Target, a Roadblock/LAMTOR2 domain-containing protein from a Chloroflexota bacterium: MAQTIAAQLDKTLNDFERNVPHVQATAVVSTDGLVIASRLPSDVEEDRIGAMGAAILSISTRSGRELERGEMVRVLIEGTEGYILIRSVGEYAILVALVEKEVRLGLLFYEAKKCIQLLREIL

Starting design, a 67-residue minibinder: DLTVLLEYERKNYVVALIKDDDDYIVEVFYYDEDDGEWWVILVAIYSNKDDAEERYRALVEAVNDEQ

This is the structural model for those sequences.
Amino acid sequence: MAQTIAAQLDKTLNDFERNVPHVQATAVVSTDGLVIASRLPSDVEEDRIGAMGAAILSISTRSGRELERGEMVRVLIEGTEGYILIRSVGEYAILVALVEKEVRLGLLFYEAKKCIQLLREIL
Amino acid sequence: DLTVLLEYERKNYVVALIKDDDDYIVEVFYYDEDDGEWWVILVAIYSNKDDAEERYRALVEAVNDEQ
Repeated sequence: MAQTIAAQLDKTLNDFERNVPHVQATAVVSTDGLVIASRLPSDVEEDRIGAMGAAILSISTRSGRELERGEMVRVLIEGTEGYILIRSVGEYAILVALVEKEVRLGLLFYEAKKCIQLLREIL
Repeated sequence: DLTVLLEYERKNYVVALIKDDDDYIVEVFYYDEDDGEWWVILVAIYSNKDDAEERYRALVEAVNDEQ
């Protein structure tokens, strides 16, 4: 039984959320800001998370190059209520995760790496 | 185009004030010695240069006080 790309992406995000306590929202976004797949609570707008993730990664990648800090494909924004993790998935996609402050960062990074590897195979 | 207006480096941190089109952006870069990679750990976007510069200077002071 073959699964659609959408179903494979949803399963991959679901597995990530199950393996990391305190993940609130996840999305796979094109570098142009279009949401490819997401698992969002009702109070998170899909278009906003897509546009925000793509814009932040674009700014950070360009500024990292300008400041000669290498390829900037990793972003972790700490706010008072939690973190935003933004990482590239190959050349054309981005993983965005919204997580609570209580998250275990080591577990988050480990599982995000696994999630990204699986996403690259699907996309 | 993106222009770096101010930058400050101390230890594992870089604080940058950046102009990109009509936006003024403050970023903090952190070098994680454990994974050997740079991370962006703060991005703040302002339409007003004075607000961005104020944030930049506050972050420079915070980096100087890190111990």

The site spans a helical stretch of the target, from A55 to L67, and a strand from R74 to E78, with the loop residues R69 and M72 between them. Target L85 and F109 lie nearby. The binder meets this surface with four strands, the fourth pairing with the target's strand through backbone hydrogen bonds.

All structures and outcomes here are computed, with each predicted complex judged at its interface, and none is measured. Each step mutates the binder and is compared with the reference, the best design up to that point.

What does L to Y at position 2 do to the starting design?

Prediction: Computed binding goes down sharply. L2, on the binder's first strand, rests against target R62, S63 and E66. The tyrosine variant cannot be placed reliably, so its contacts are unknown, but a rigid ring may fit this helix surface less well than leucine.

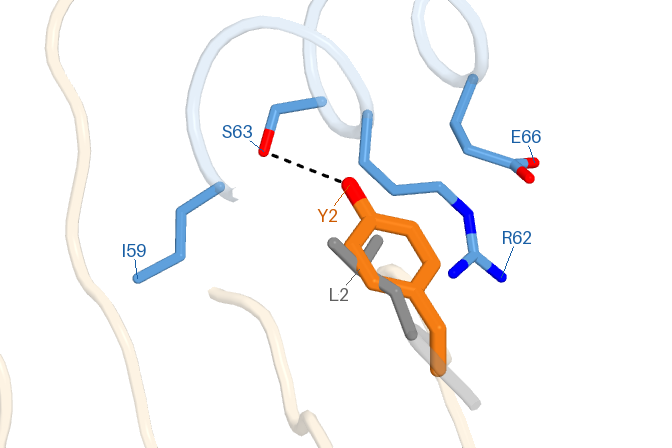
L to Y at position 2 near target I59, R62, S63 and E66, with the old side chain gray, the new one orange and target residues blue. These views use one predicted model apiece and draw its polar contacts as dashes; the discussion ignores those that don't recur across predictions.

How does A to G at position 16 fare?

Prediction: The mutation is computed to be unfavorable. A16 only grazes target L67, yet with glycine the complex becomes uncertain. Glycine is a poor strand former, so the cost may lie in a looser second strand in the binder.

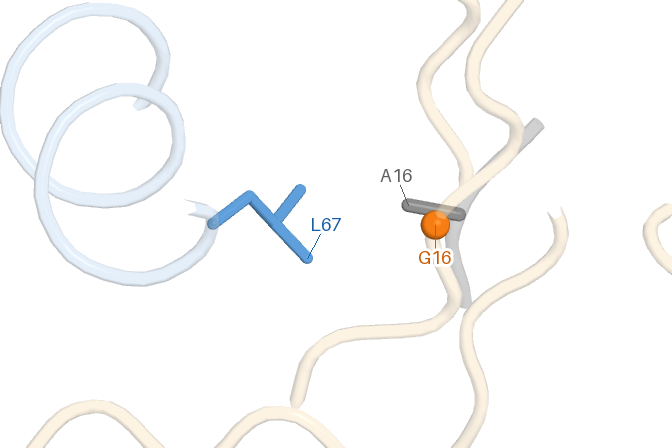
A to G at position 16, with target L67.

What follows from I to V at position 41?

Prediction: Computed binding is essentially unchanged. On the binder's fourth strand, both residues just brush target L76, I77 and E78. Valine keeps the branching near the backbone that suits a strand, and the missing methyl group seems to matter little.

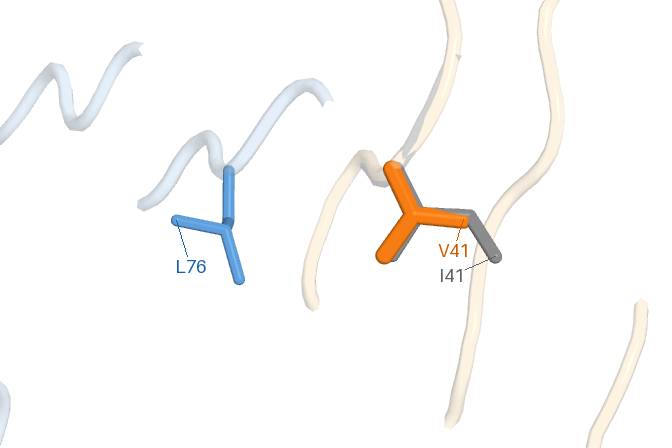
I to V at position 41, with target L76.

What happens when W to L at position 39 is combined with I to W at position 41?

Prediction: The pair underperforms badly in silico and yields no dependable complex. Binder W39 had covered target R74, V75, L76, L85 and F109, a broad patch that leucine probably cannot span. A bulky ring at the marginal position 41 could also interfere, and the two effects cannot be separated.

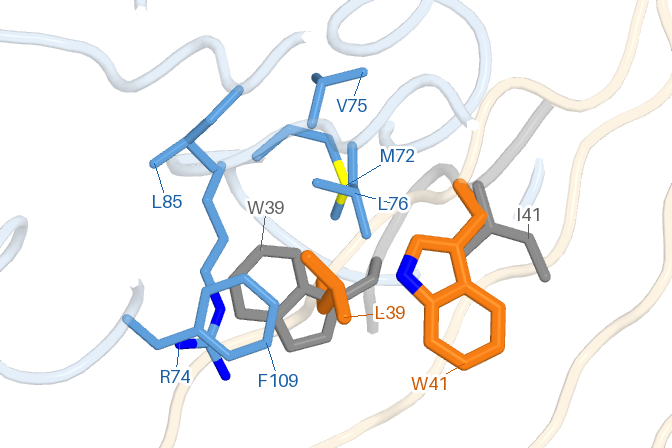
W to L at position 39 and I to W at position 41, with target M72, R74, V75, L76, L85 and F109.

What is the effect of F to Y at position 29?

Prediction: The variant is less likely to bind, by the model. F29, on the binder's third strand, lies against target S63, G64, L67 and M72. Tyrosine adds a hydroxyl that may be hard to accommodate in this version of the binder, though the complex is too uncertain to show why.

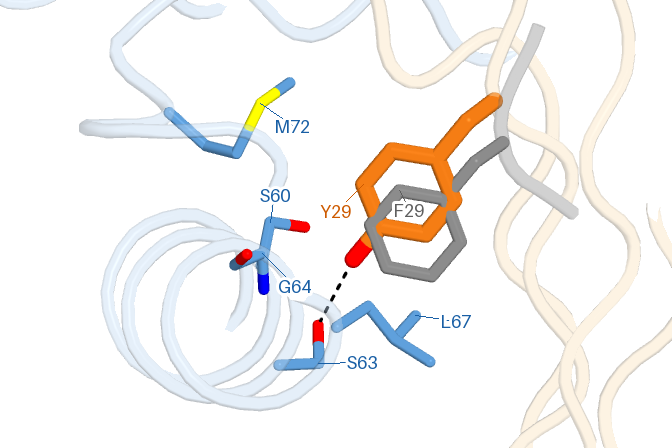
F to Y at position 29, with target S60, S63, G64, L67 and M72.

How does E to L at position 27 compare with the reference?

Prediction: It comes out ahead in the prediction and becomes the reference. Binder E27 hydrogen-bonded to target S60 and S63, whereas leucine simply nestles against S63. Those bonds may not have repaid the cost of burying a charge. Elsewhere, binder V14 reaches target R69 and binder D20 reaches target I59, while binder L2 loses touch with S63.

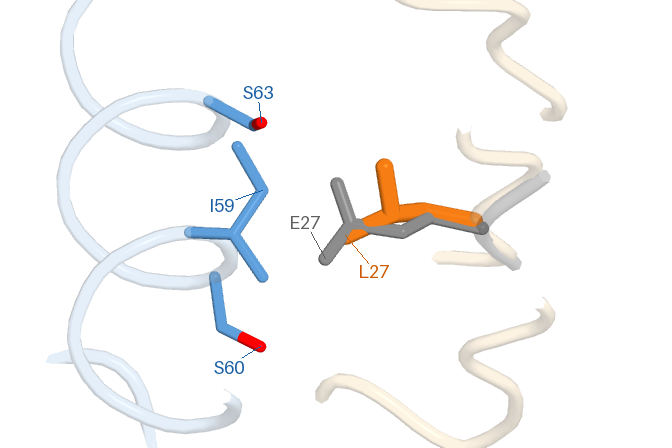
E to L at position 27, with target I59, S60 and S63.

With L27 in place, what comes of F to I at position 29 plus E to D at position 37?

Prediction: Computed binding falls steeply, and no trustworthy arrangement emerges. In the reference, binder F29 covers target S63, G64, L67 and R69, and binder E37 forms a salt bridge with target R74. Isoleucine lacks the flat ring and aspartate has less reach, so either could contribute.

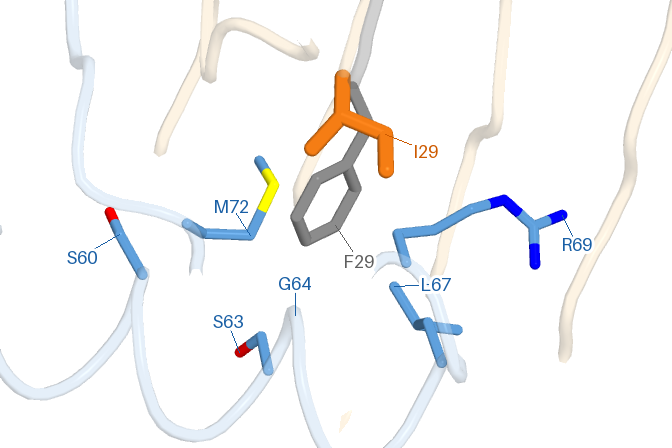
F to I at position 29, with target S60, S63, G64, L67, R69 and M72.

What does I to W at position 45 bring?

Prediction: This mutation is computed to be favorable and is carried forward. I45, on the binder's fourth strand, had no consistent contact with the target. Tryptophan reaches A55, I56 and I59 on the target helix, and covering that hydrophobic patch is the likely source of the gain.

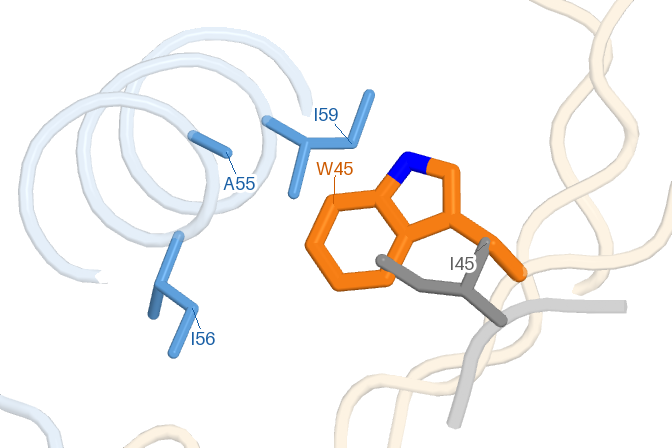
I to W at position 45, with target A55, I56 and I59.

On the reference carrying L27 and W45, how do E to K at position 9 and A to I at position 16 fare together?

Prediction: They come out far behind in the prediction. Binder E9 formed a salt bridge with target R69, and lysine puts a like charge there instead. Binder I16 now presses against target L67, but binder V4 and E7 lose that residue and V14 loses target R69. New contacts from binder I18 and L27 to target I59 evidently do not compensate. Repulsion and crowding are both plausible causes.

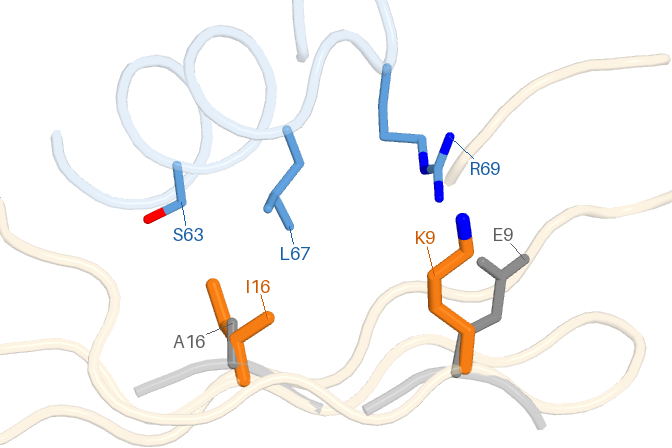
E to K at position 9 and A to I at position 16, with target S63, L67 and R69.

What about V to N at position 14 with E to D at position 37?

Prediction: The combination underperforms in silico. Binder N14 still touches target R69, as valine did, but D37 loses both the salt bridge and any steady contact with target R74. Aspartate keeps the charge without holding on to its partner, although the more polar residue at position 14 may share the blame.

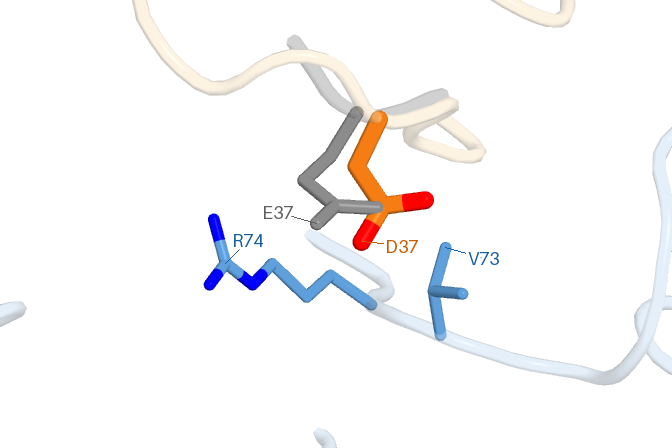
E to D at position 37, with target V73 and R74.

What does F to Y at position 29 do now that the binder has L27 and W45?

Prediction: This time the model sees little difference, and F29 stays. Tyrosine keeps the contacts with target S63, G64 and L67, gives up R69, and hydrogen-bonds to the target backbone at S60 and G64. Binder A16, I18 and L27 also gain contacts with the helix. The hydroxyl finds partners here, and the contrast with the earlier step suggests that its cost depends on the surrounding binder residues.

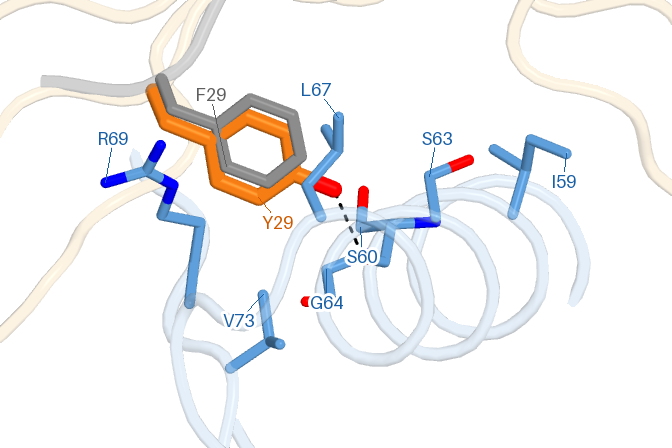
F to Y at position 29, with target S60, S63, G64, L67 and R69.

How does the design respond to V to F at position 40?

Prediction: It is much less likely to bind, by the model, which cannot settle on a complex. Binder V40 tucks against target S60 and V75 while its backbone hydrogen-bonds to target R74 and L76. A phenyl ring probably has no room here and could pry the paired strands apart.

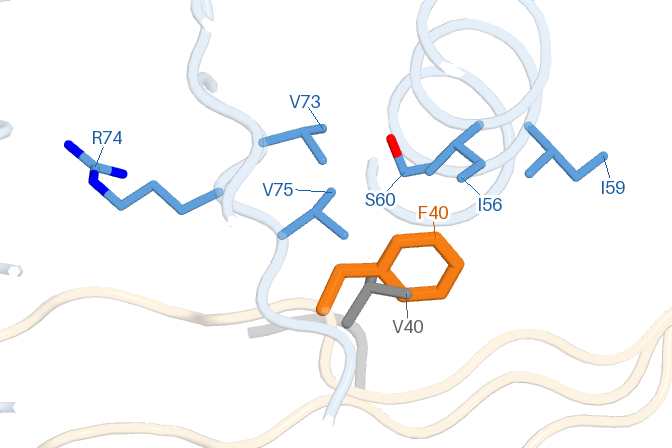
V to F at position 40, with target I56, I59, S60, R74 and V75.

What results from V to L at position 14 together with E to N at position 37?

Prediction: Computed binding goes up, and both mutations join the reference. Binder L14 keeps valine's contact with target R69 and extends to target L67. Binder N37 stays against target R74, trading the salt bridge for a hydrogen bond. Binder F29 lets go of R69 and, along with W38 and V40, gains contact with target M72. Closer packing around the loop may explain the gain, but neither mutation can be credited alone.

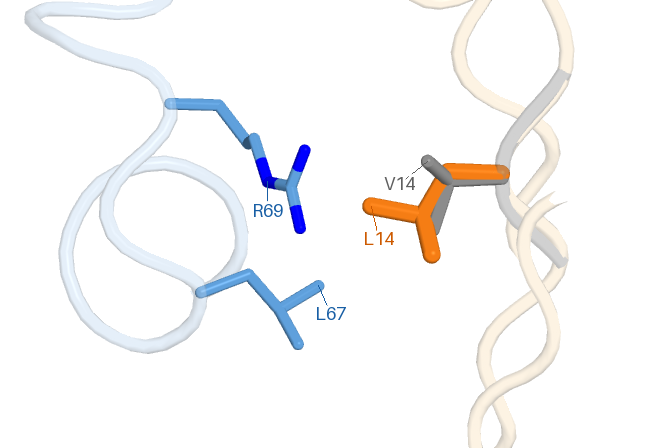
V to L at position 14, with target L67 and R69.

From this reference, where does L to F at position 14 lead?

Prediction: The mutation is computed to be strongly unfavorable. Like leucine, phenylalanine touches target L67 and R69. Binder W38 loses target M72, while binder F29 regains target R69 and I18 gains target I59. These shifts hardly explain so large a drop, though the ring may disturb the fit around the loop.

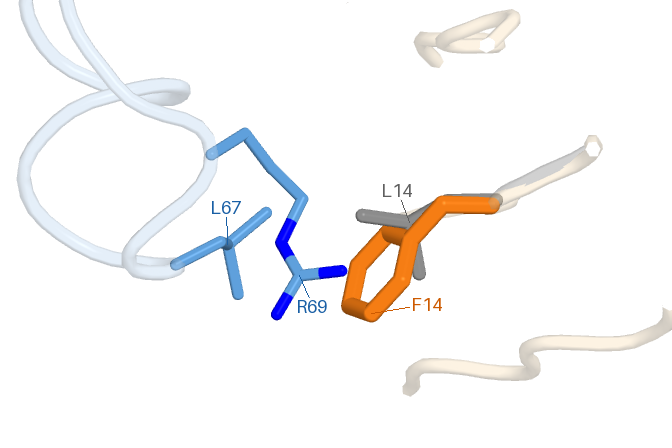
L to F at position 14, with target L67 and R69.

What does Y to H at position 8 do?

Prediction: Computed binding holds about level, so Y8 is retained. Neither residue at this spot on the binder's first strand makes lasting contact with the target, which fits the lack of effect.

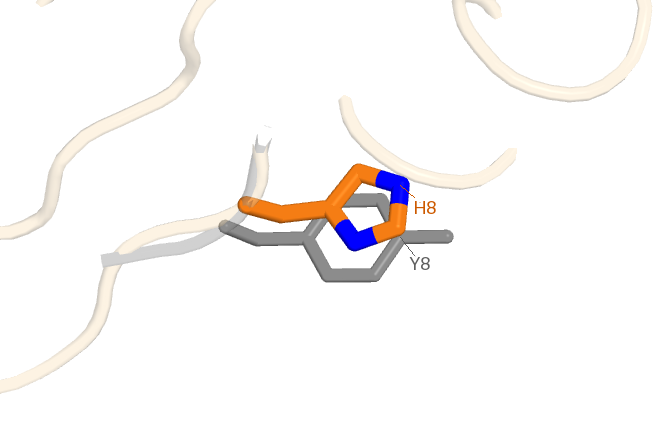
Y to H at position 8, with no target residue close enough to be drawn.

How does I to L at position 41 turn out?

Prediction: It comes out behind in the prediction. Both side chains merely skim target L76, I77 and E78, so the contacts offer no explanation. Since valine was tolerated earlier, this binder strand may prefer the branching near the backbone that isoleucine and valine share.

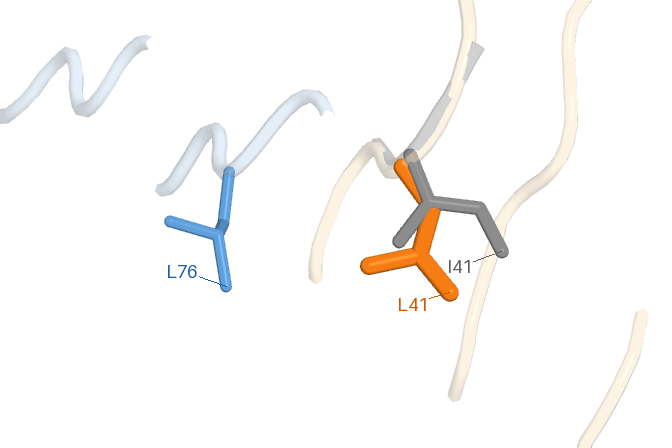
I to L at position 41, with target L76.

What is the outcome of V to F at position 43?

Prediction: The variant underperforms by a wide margin in silico. Binder V43 touches target I77, and phenylalanine adds target I56 and I59. However, binder D20 loses target I59, binder L27 loses target S63, and binder N37 loses its hydrogen bond to target R74. The ring appears to win its contacts by displacing other parts of the interface.

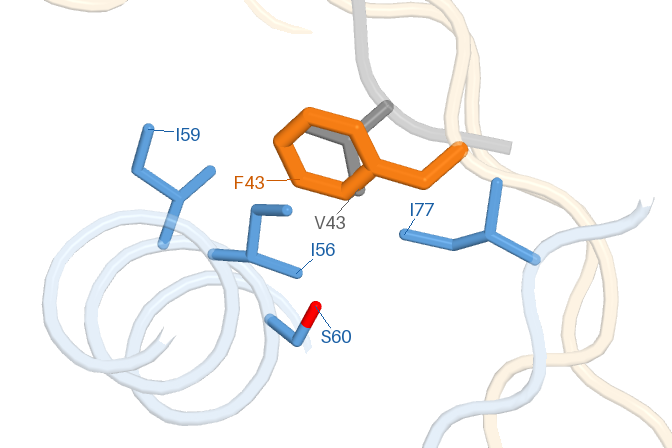
V to F at position 43, with target I56, I59, S60 and I77.

What happens with L to W at position 14?

Prediction: Computed binding drops a long way. Tryptophan stays against target R69 but loses leucine's contact with target L67. Taken with the phenylalanine result, this suggests that aromatic rings are too bulky or rigid for this spot.

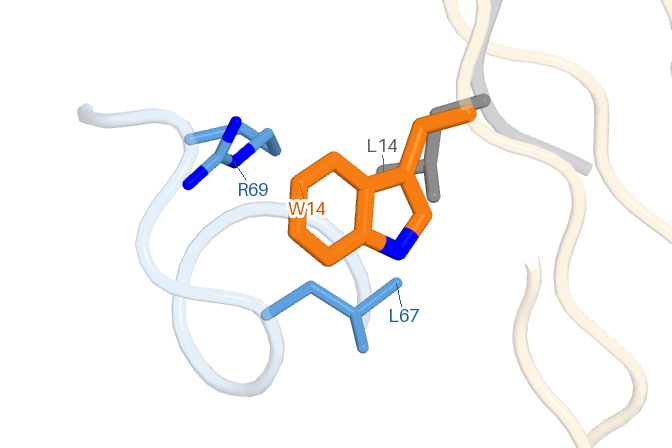
L to W at position 14, with target L67 and R69.

The best design overall carries V to L at position 14, E to L at position 27, E to N at position 37 and I to W at position 45. It far outperforms the starting design in silico, and its interface is predicted with confidence.

Final sequence: DLTVLLEYERKNYLVALIKDDDDYIVLVFYYDEDDGNWWVILVAWYSNKDDAEERYRALVEAVNDEQ

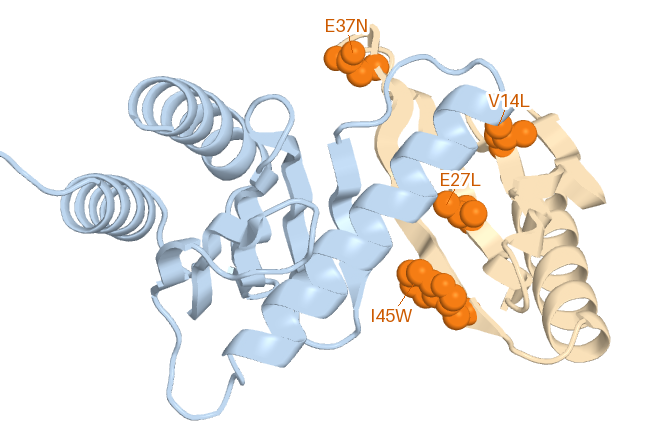
The whole final complex, with the target pale blue, the binder pale orange and the side chains that differ from the start as orange spheres.

For this target, the predictions favor a binder that pairs with the exposed strand and covers the adjacent helix with well-fitted nonpolar side chains. On the pairing strand, that means small V40 and V43, isoleucine or valine at position 41, and large W39 and W45. W39 lies over the patch around target L76, L85 and F109, and W45 over target A55, I56 and I59.

Along the helix, the favored design has leucine at binder positions 2, 14 and 27 and an aromatic ring at 29, with W38 against the target's loop. It meets the target's arginines with polar partners: binder D20 for R62, E9 for R69 and N37 for R74.

The predictions argue against aromatic rings at binder positions 2, 14, 40 and 43, glycine at 16, leucine at 41 and glutamate at 27. Lysine at 9, isoleucine at 16 or 29, asparagine at 14, aspartate at 37, leucine at 39 and tryptophan at 41 are also suspect, though each appears only in a paired mutation. Added bulk is favored where it reaches uncovered hydrophobic surface, and tends to be costly where the binder already sits close to the target.